# Side-chain swaps in a nanobody designed against ketosteroid isomerase

The target is a ketosteroid isomerase from Actinomycetes.

Target sequence: MTTPLQTLSSYNDALAAGDMDAFVALLAPEIVWHQPGSHPLSGDHTGPGAVLDLLGGFMTASAGTFQVRPTDAPRVNGDLVALPVEFSGAREGRADLAMAGTDLFRISGGLIREVWLFSADQDVENAFWA

Starting nanobody, numbered sequentially along the chain: QVQLVESGGGLVQAGGSLKVSCAASGRTFSRYDFAWFRQAPGKEREFVSGITRRGGTFYADSVKGRFTISRDNTKNTVSLQMDSLKPEDTAVYYCAALELGLGSFFGFSAKFYWGQGTQVTVSS

Modelled complex:
Amino acid sequence: MTTPLQTLSSYNDALAAGDMDAFVALLAPEIVWHQPGSHPLSGDHTGPGAVLDLLGGFMTASAGTFQVRPTDAPRVNGDLVALPVEFSGAREGRADLAMAGTDLFRISGGLIREVWLFSADQDVENAFWA
Amino acid sequence: QVQLVESGGGLVQAGGSLKVSCAASGRTFSRYDFAWFRQAPGKEREFVSGITRRGGTFYADSVKGRFTISRDNTKNTVSLQMDSLKPEDTAVYYCAALELGLGSFFGFSAKFYWGQGTQVTVSS
């Protein structure tokens, strides 16, 4: 049985290799990605296709400047993995985004099944993506 | 790699409408998001509008409500319908294909493939 940390390691390997097909393969068919707030990309994104569309939305809206990076080691509780992150981006005519957050992953059977983003300043995030 | 050819630019009077189109060839069209950028004389290239592979749309504040981006996955084209044009919309309009990539530290990246541009001129 692949552990949550082994699955996260495979996720990292796909990221490092630039292997989008391997990245998508780690997403459960029933994955739900929960984006907080009240902006156009907020809400529940169900299935690997919708998750890719969400990420593409961030990249498209930010003209390719959107980034997410870990800021500390992951913390594990059973099937749950909490990963401190910083996400950033730029949009013409807006203050640059640089915001702390936490991605909470639910990982079982070697697949990412749910993700919740928790953002440090929801009003700022809402305004940036509006 | 993907190749992009813009068409449909031209001269139009203020208040008029124009549609620019981008034909994509090469790699699979459905794997890309697309965007329109523009560059006016003496200015940096700026984002105008974007469309994701599943049809989500984004607009710069300066064009919201006047411009409509669309894609036709059957014809491998991306279009920008520009209504209520203003002299300030005068620019070379570039189609861009965005390939969502992965960075080496939990990051996402984008690689842009650019067309040659098409001139849009709005006379007052």

Every structure and effect described here comes from computational prediction, not measurement.

1. The first mutant swaps binder Gly56 to Asp and Phe58 to Ser. Gly56 has no stable partner, while Phe58 rests against target Leu41, Gly57 and Ala61. Predicted binding is greatly reduced, so the starting sequence remains the working design. Ser58 keeps only Ala61, and Asp56 finds no partner. Lost packing or the added charge could be responsible, but the two are not separated.

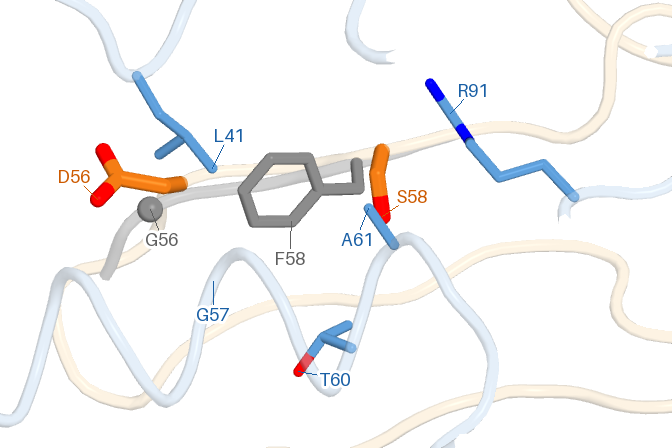
Gly56 to Asp and Phe58 to Ser, with old side chains gray, new ones orange and target residues, including Leu41, Gly57 and Ala61, blue. The close-ups each come from a single predicted structure, whose polar contacts are dashed; some don't hold up in repeat predictions, and the text doesn't count them.

2. Binder Phe58, on that same patch, changes to Leu, and Gly103, which grazes target Leu15 and Ala16, to Met. The mutant underperforms badly in silico and is dropped. Leu58 meets target Pro40, Leu41 and Gly57 but leaves Ala61, while Met103 only skims the surface. Hydrogen bonds to target Asp53 and Thr60 disappear elsewhere, possibly contributing.

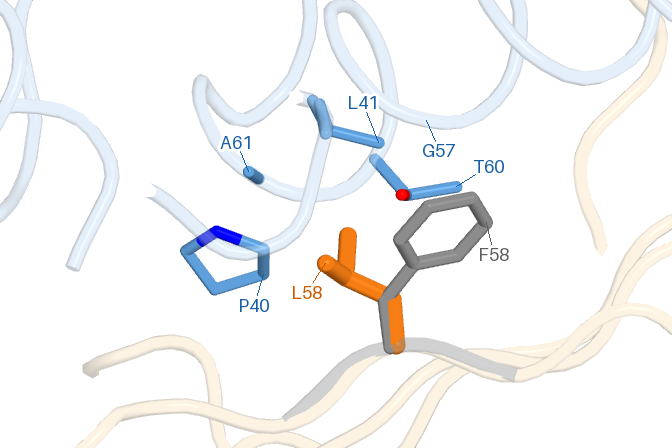
Phe58 to Leu near target Pro40, Leu41 and Gly57, with the old binder overlaid on the new pose.

3. The binder swaps are Phe34 to His, Ser109 to Asp and Phe112 to Tyr. The first two residues brush target Thr60 and Met59 respectively, and Phe112 covers target Ala63 and Gly64. Predicted binding is weaker, and none is kept. Tyr112 retains Ala63 and hydrogen-bonds to the Gly64 backbone, while the others stay marginal, so the contacts do not explain the decline.

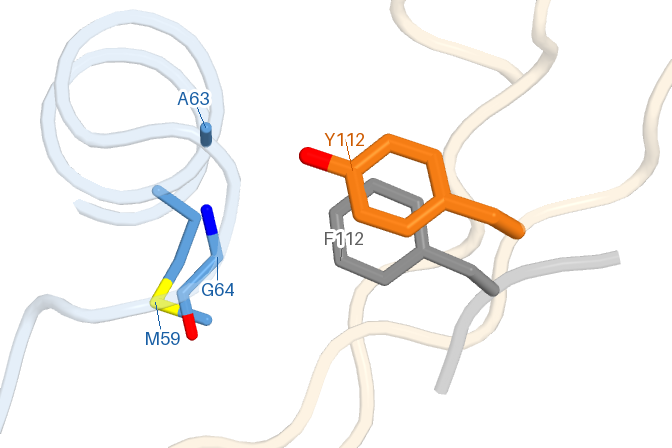
Phe112 to Tyr beside target Met59, Ala63 and Gly64.

4. Binder Phe58 to Val accompanies Leu102 to Ala. Phe58 contacts target Leu41, Gly57 and Ala61, and Leu102 contacts target Leu15, Gly18, Asp19 and Met20. Predicted binding is essentially unchanged, and the working design stands. Val58 keeps only Ala61, and Ala102 only Leu15 and Gly18. New packing of binder Phe105 against target Asn12 and Pro70 may compensate.

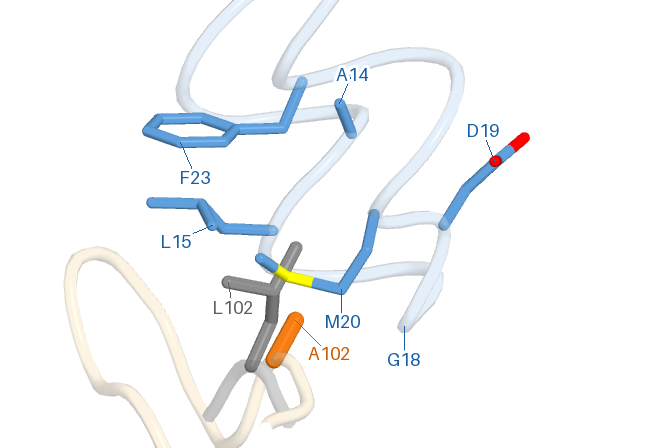
Leu102 to Ala among target Leu15, Gly18, Asp19 and Met20.

5. Binder Arg54, lying against target Ala50 and Asp53, changes to Gly, and Phe106, against target Asn12 and Pro70, to Asp. Predicted binding is improved, making this the working design. Gly54 preserves the backbone hydrogen bond to Asp53, which needs no side chain, while Asp106 merely grazes target Val68 and Arg69. These sparser contacts leave the gain unexplained.

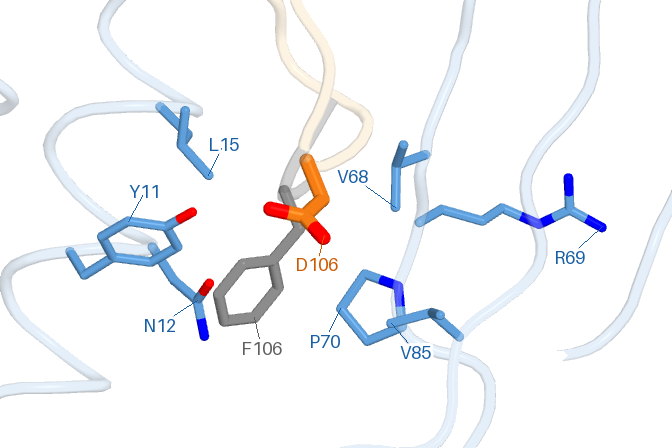
Phe106 to Asp with target Asn12, Val68, Arg69 and Pro70.

6. Binder Phe34, just reaching target Thr60, is swapped to Met, and Ala110, seated on target Met59, to Leu. The mutant underperforms in silico and is set aside. Leu110 adds contact with target Gly64, and Met34 has no steady partner. Binder Thr52 and Gly54 lose their hydrogen bonds to target Asp53, which may outweigh the added contacts.

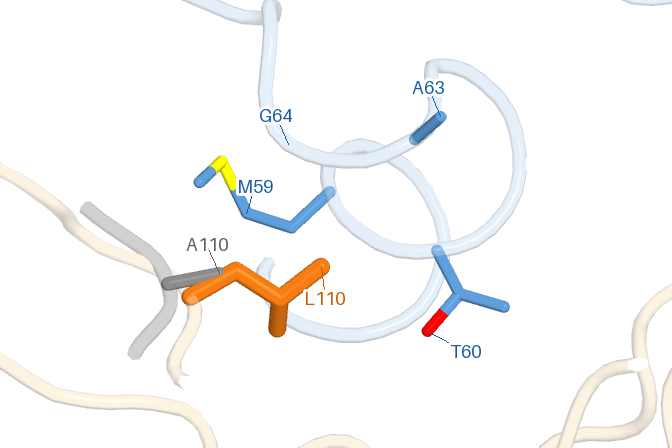
Ala110 to Leu beside target Met59 and Gly64.

7. Next come binder Leu98 to Ser and Leu102 to Phe. In the current model, Leu98 only brushes target Met59 and Thr60, and Leu102 target Gly18. Predicted binding is much weaker, and both are discarded. Ser98 loses touch, while Phe102 reaches target Leu15 and Leu55. Binder Phe108 loses Leu55, suggesting that the two rings compete for one hydrophobic surface.

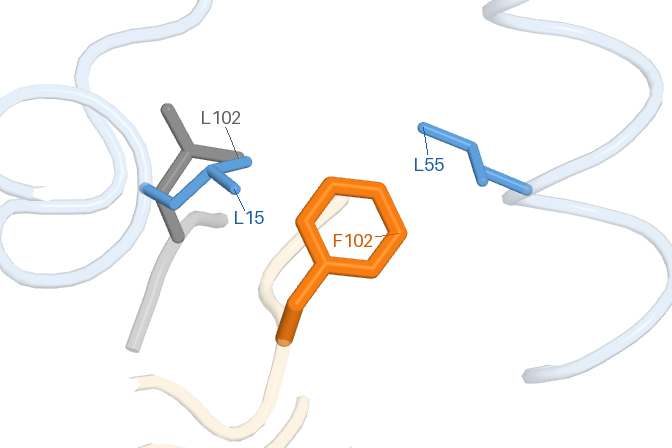
Leu102 to Phe near target Leu15 and Leu55, with the old binder overlaid on the new pose.

8. Binder Gly103, lightly touching target Leu15 and Ala16, changes to Asn, and Ser104, lightly touching Ala16, to Pro. This mutant outperforms the working design in silico and replaces it. Pro104 settles on Ala16, while Asn103 stays peripheral. Proline may both stiffen the CDR3 loop and offer a nonpolar face to alanine's methyl group, although its contribution is not isolated.

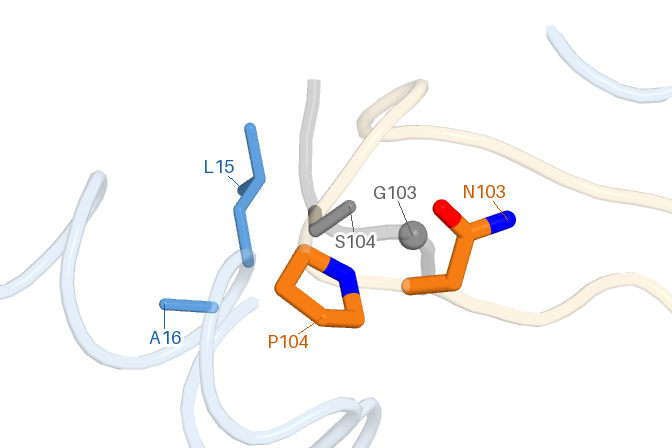
Gly103 to Asn and Ser104 to Pro beside target Leu15 and Ala16.

9. The binder takes Leu100 to Phe and Ser109 to Lys. Leu100 sits against target Met20 and Leu55, and Ser109 grazes target Met59. Predicted binding is reduced, so neither is retained. Phe100 adds target Gly56 and Met59, and Lys109 reaches target Gln67, but the pose shifts. Binder Asp61 loses its salt bridge to target Arg94, and binder Leu102 leaves target Gly18 and Met20, perhaps the price of accommodating larger side chains.

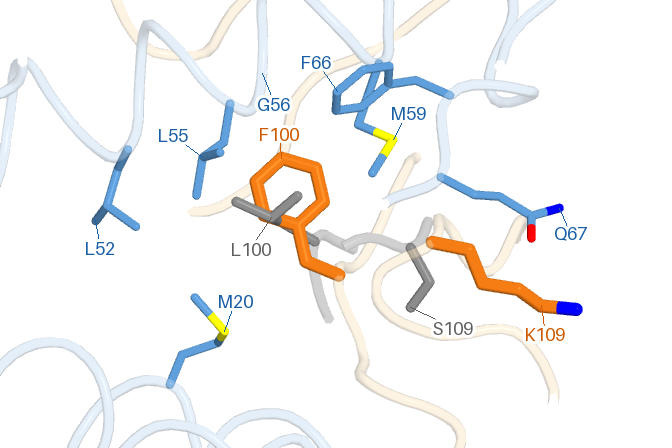
Leu100 to Phe and Ser109 to Lys near target Met20, Met59 and Gln67, with the old binder overlaid on the new pose.

10. This mutant combines binder Gly56 to Ile, Leu98 to Val and Asp106 to Tyr. Gly56 lacks a partner, Leu98 skims target Met59 and Thr60, and Asp106 touches and hydrogen-bonds to target Gln67. Predicted binding is stronger, and all three enter the working design. Ile56 covers target Pro40 and Leu41, while Val98 remains marginal. Tyr106 lies against Gln67 and forms a backbone-to-backbone hydrogen bond with target Val68. Both the nonpolar burial and the backbone pairing plausibly help.

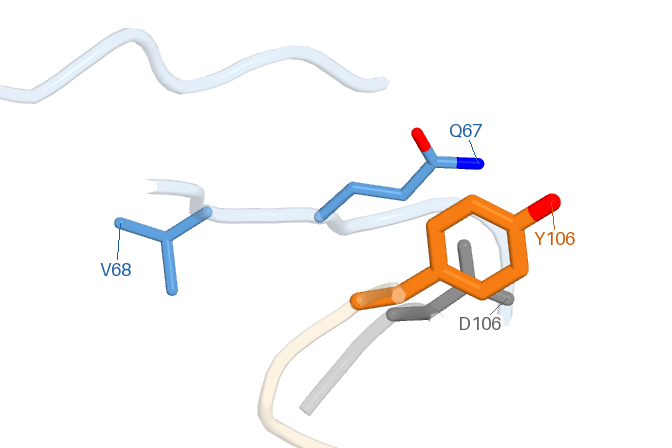
Asp106 to Tyr beside target Gln67 and Val68.

11. Binder Gly101, at the edge of target Met20, changes to Val, and Pro104, on target Ala16, to Ala. Predicted binding hardly moves, and neither swap is adopted. Both positions keep their contacts, although the backbone bond to target Val68 disappears. Proline's rigidity therefore seems dispensable here.

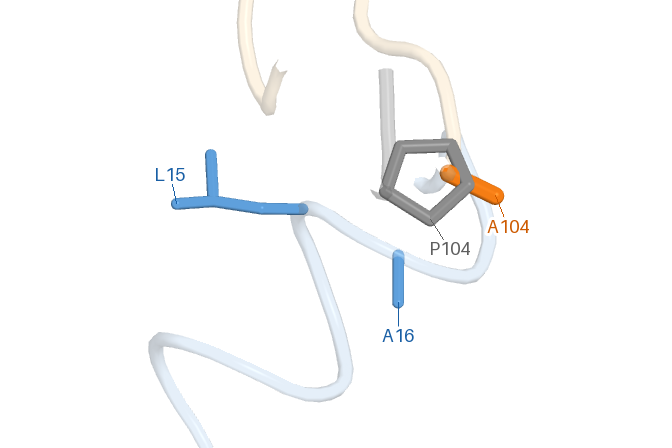
Pro104 to Ala with target Leu15 and Ala16.

12. Binder Tyr59 to Glu is paired with Gly101 to Arg. Tyr59 brushes target Arg91 and Arg94, and Gly101 brushes target Met20. In silico the mutant roughly matches the working design, which stays. Both new residues remain peripheral, and Glu59 forms no salt bridge, probably because it lies too far from the arginines.

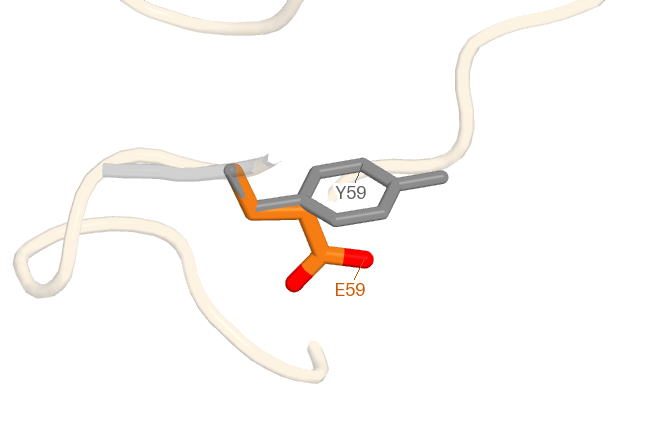
Tyr59 to Glu, with no target residue close enough to draw.

13. Binder Phe58, now spanning target Pro40, Leu41, Gly57 and Ala61, is swapped to Leu, and Val98, grazing target Thr60, to Ile. Predicted binding is reduced, and the pair is dropped. Both new residues contact Thr60, but binder Asp33 loses its hydrogen bond there, and binder positions 56 and 58 both leave Pro40. The new packing apparently displaces more useful interactions.

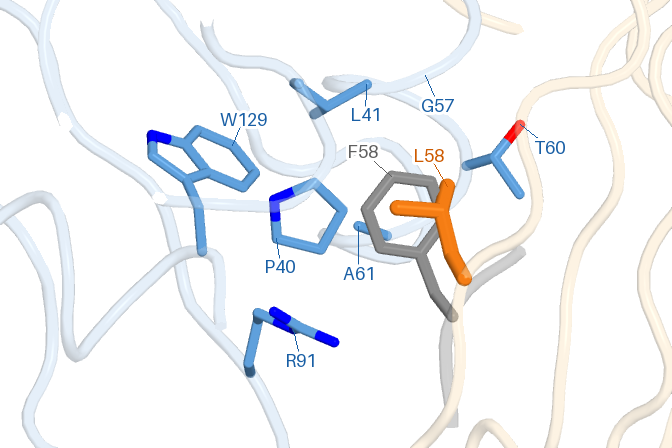
Phe58 to Leu among target Pro40, Leu41, Thr60 and Ala61.

14. Binder Phe34, marginal at target Thr60, changes to Ser, and Phe58, on the patch just described, to Tyr. The mutant underperforms in silico and is not kept. Ser34 has no stable contact, Tyr58 trades target Pro40 and Ala61 for Thr60, and binder Asp33 again loses its hydrogen bond. The added hydroxyl may fit poorly, or removing Phe34 may disturb the nanobody's core.

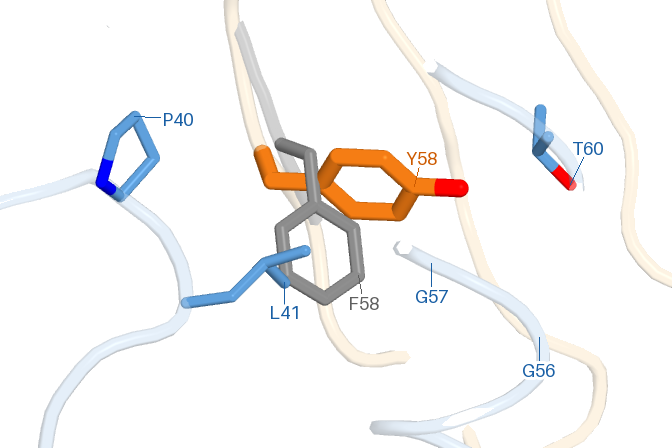
Phe58 to Tyr near target Leu41, Gly57 and Thr60, with the old binder overlaid on the new pose.

15. Binder Thr52, hydrogen-bonded to target Asp53, changes to Asn, and Asn103, skimming target Leu15, to Met. With predicted binding about the same, the working design is retained. Asn52 bonds to the Asp53 backbone and binder Arg53 gains a salt bridge to that aspartate, while binder Gly54 loses its bond. These polar exchanges may roughly cancel.

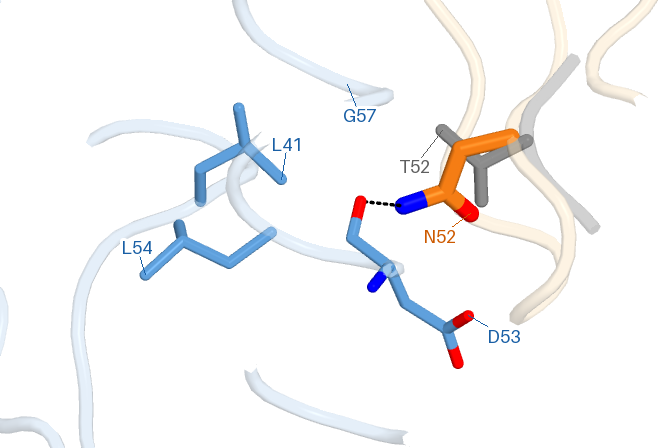
Thr52 to Asn beside target Asp53, Leu54 and Gly57.

16. The binder swaps are Phe58 to Trp, Tyr59 to Trp and Phe112 to Tyr. Phe58 covers the patch around target Leu41, Tyr59 grazes target Arg91 and Arg94, and Phe112 covers target Ala63 and Gly64. Predicted binding is sharply reduced, and all are rejected. Trp58 adds Arg91, the Trp59 backbone hydrogen-bonds to it, and Tyr112 bonds to the Gly64 backbone but leaves Ala63. Binder Asp33 loses its bond to target Thr60, and binder Ile56 leaves target Pro40, suggesting that the extra bulk unsettles neighbouring contacts.

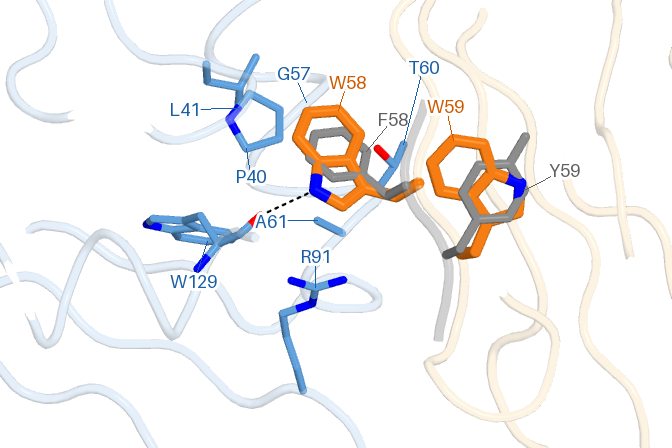
Phe58 to Trp and Tyr59 to Trp with target Pro40, Leu41 and Arg91.

The best design overall is mutant 10, with a confidently modelled interface and far stronger predicted binding than the start. It carries Arg54 to Gly, Gly56 to Ile, Leu98 to Val, Gly103 to Asn, Ser104 to Pro and Phe106 to Tyr.

Final sequence: QVQLVESGGGLVQAGGSLKVSCAASGRTFSRYDFAWFRQAPGKEREFVSGITRGGITFYADSVKGRFTISRDNTKNTVSLQMDSLKPEDTAVYYCAAVELGLNPFYGFSAKFYWGQGTQVTVSS

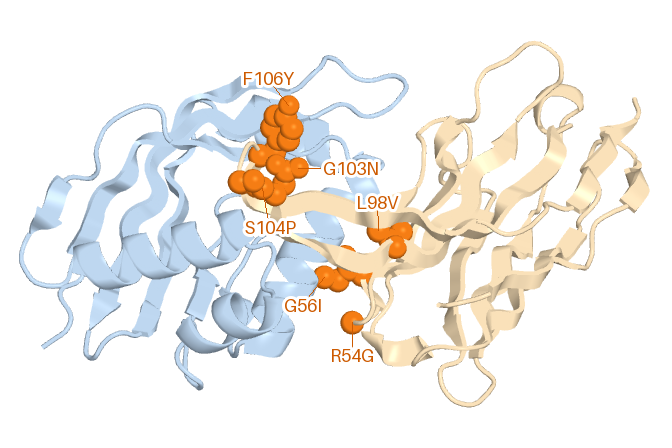
The final complex, with the target pale blue, the binder pale orange and side chains that differ from the start as orange spheres.

The predictions favor a binder with well-fitted nonpolar side chains. In CDR2, Ile56 and Phe58 cover target Pro40 and Leu41. In CDR3, Leu100, Leu102 and Phe108 share the surface formed by target Leu15, Met20, Phe23, Leu55 and Met59. Proline or alanine at 104 suits target Ala16, Tyr106 lies along target Gln67 and Val68, and Phe112 covers target Ala63 and Gly64. Polar links complete the interface, from binder Asp33 to target Thr60, binder Thr52 and Gly54 to target Asp53, and binder Asp61 to target Arg94.

The predictions disfavor mutants that enlarge binder positions 100, 102 or 110, replace Phe34, put a charge at 109 or put tyrosine at 112. Phe58 is best retained, since only the mutant carrying valine there holds level. Because every swap comes with others, these cautions apply to combinations and do not establish the effect of any single residue.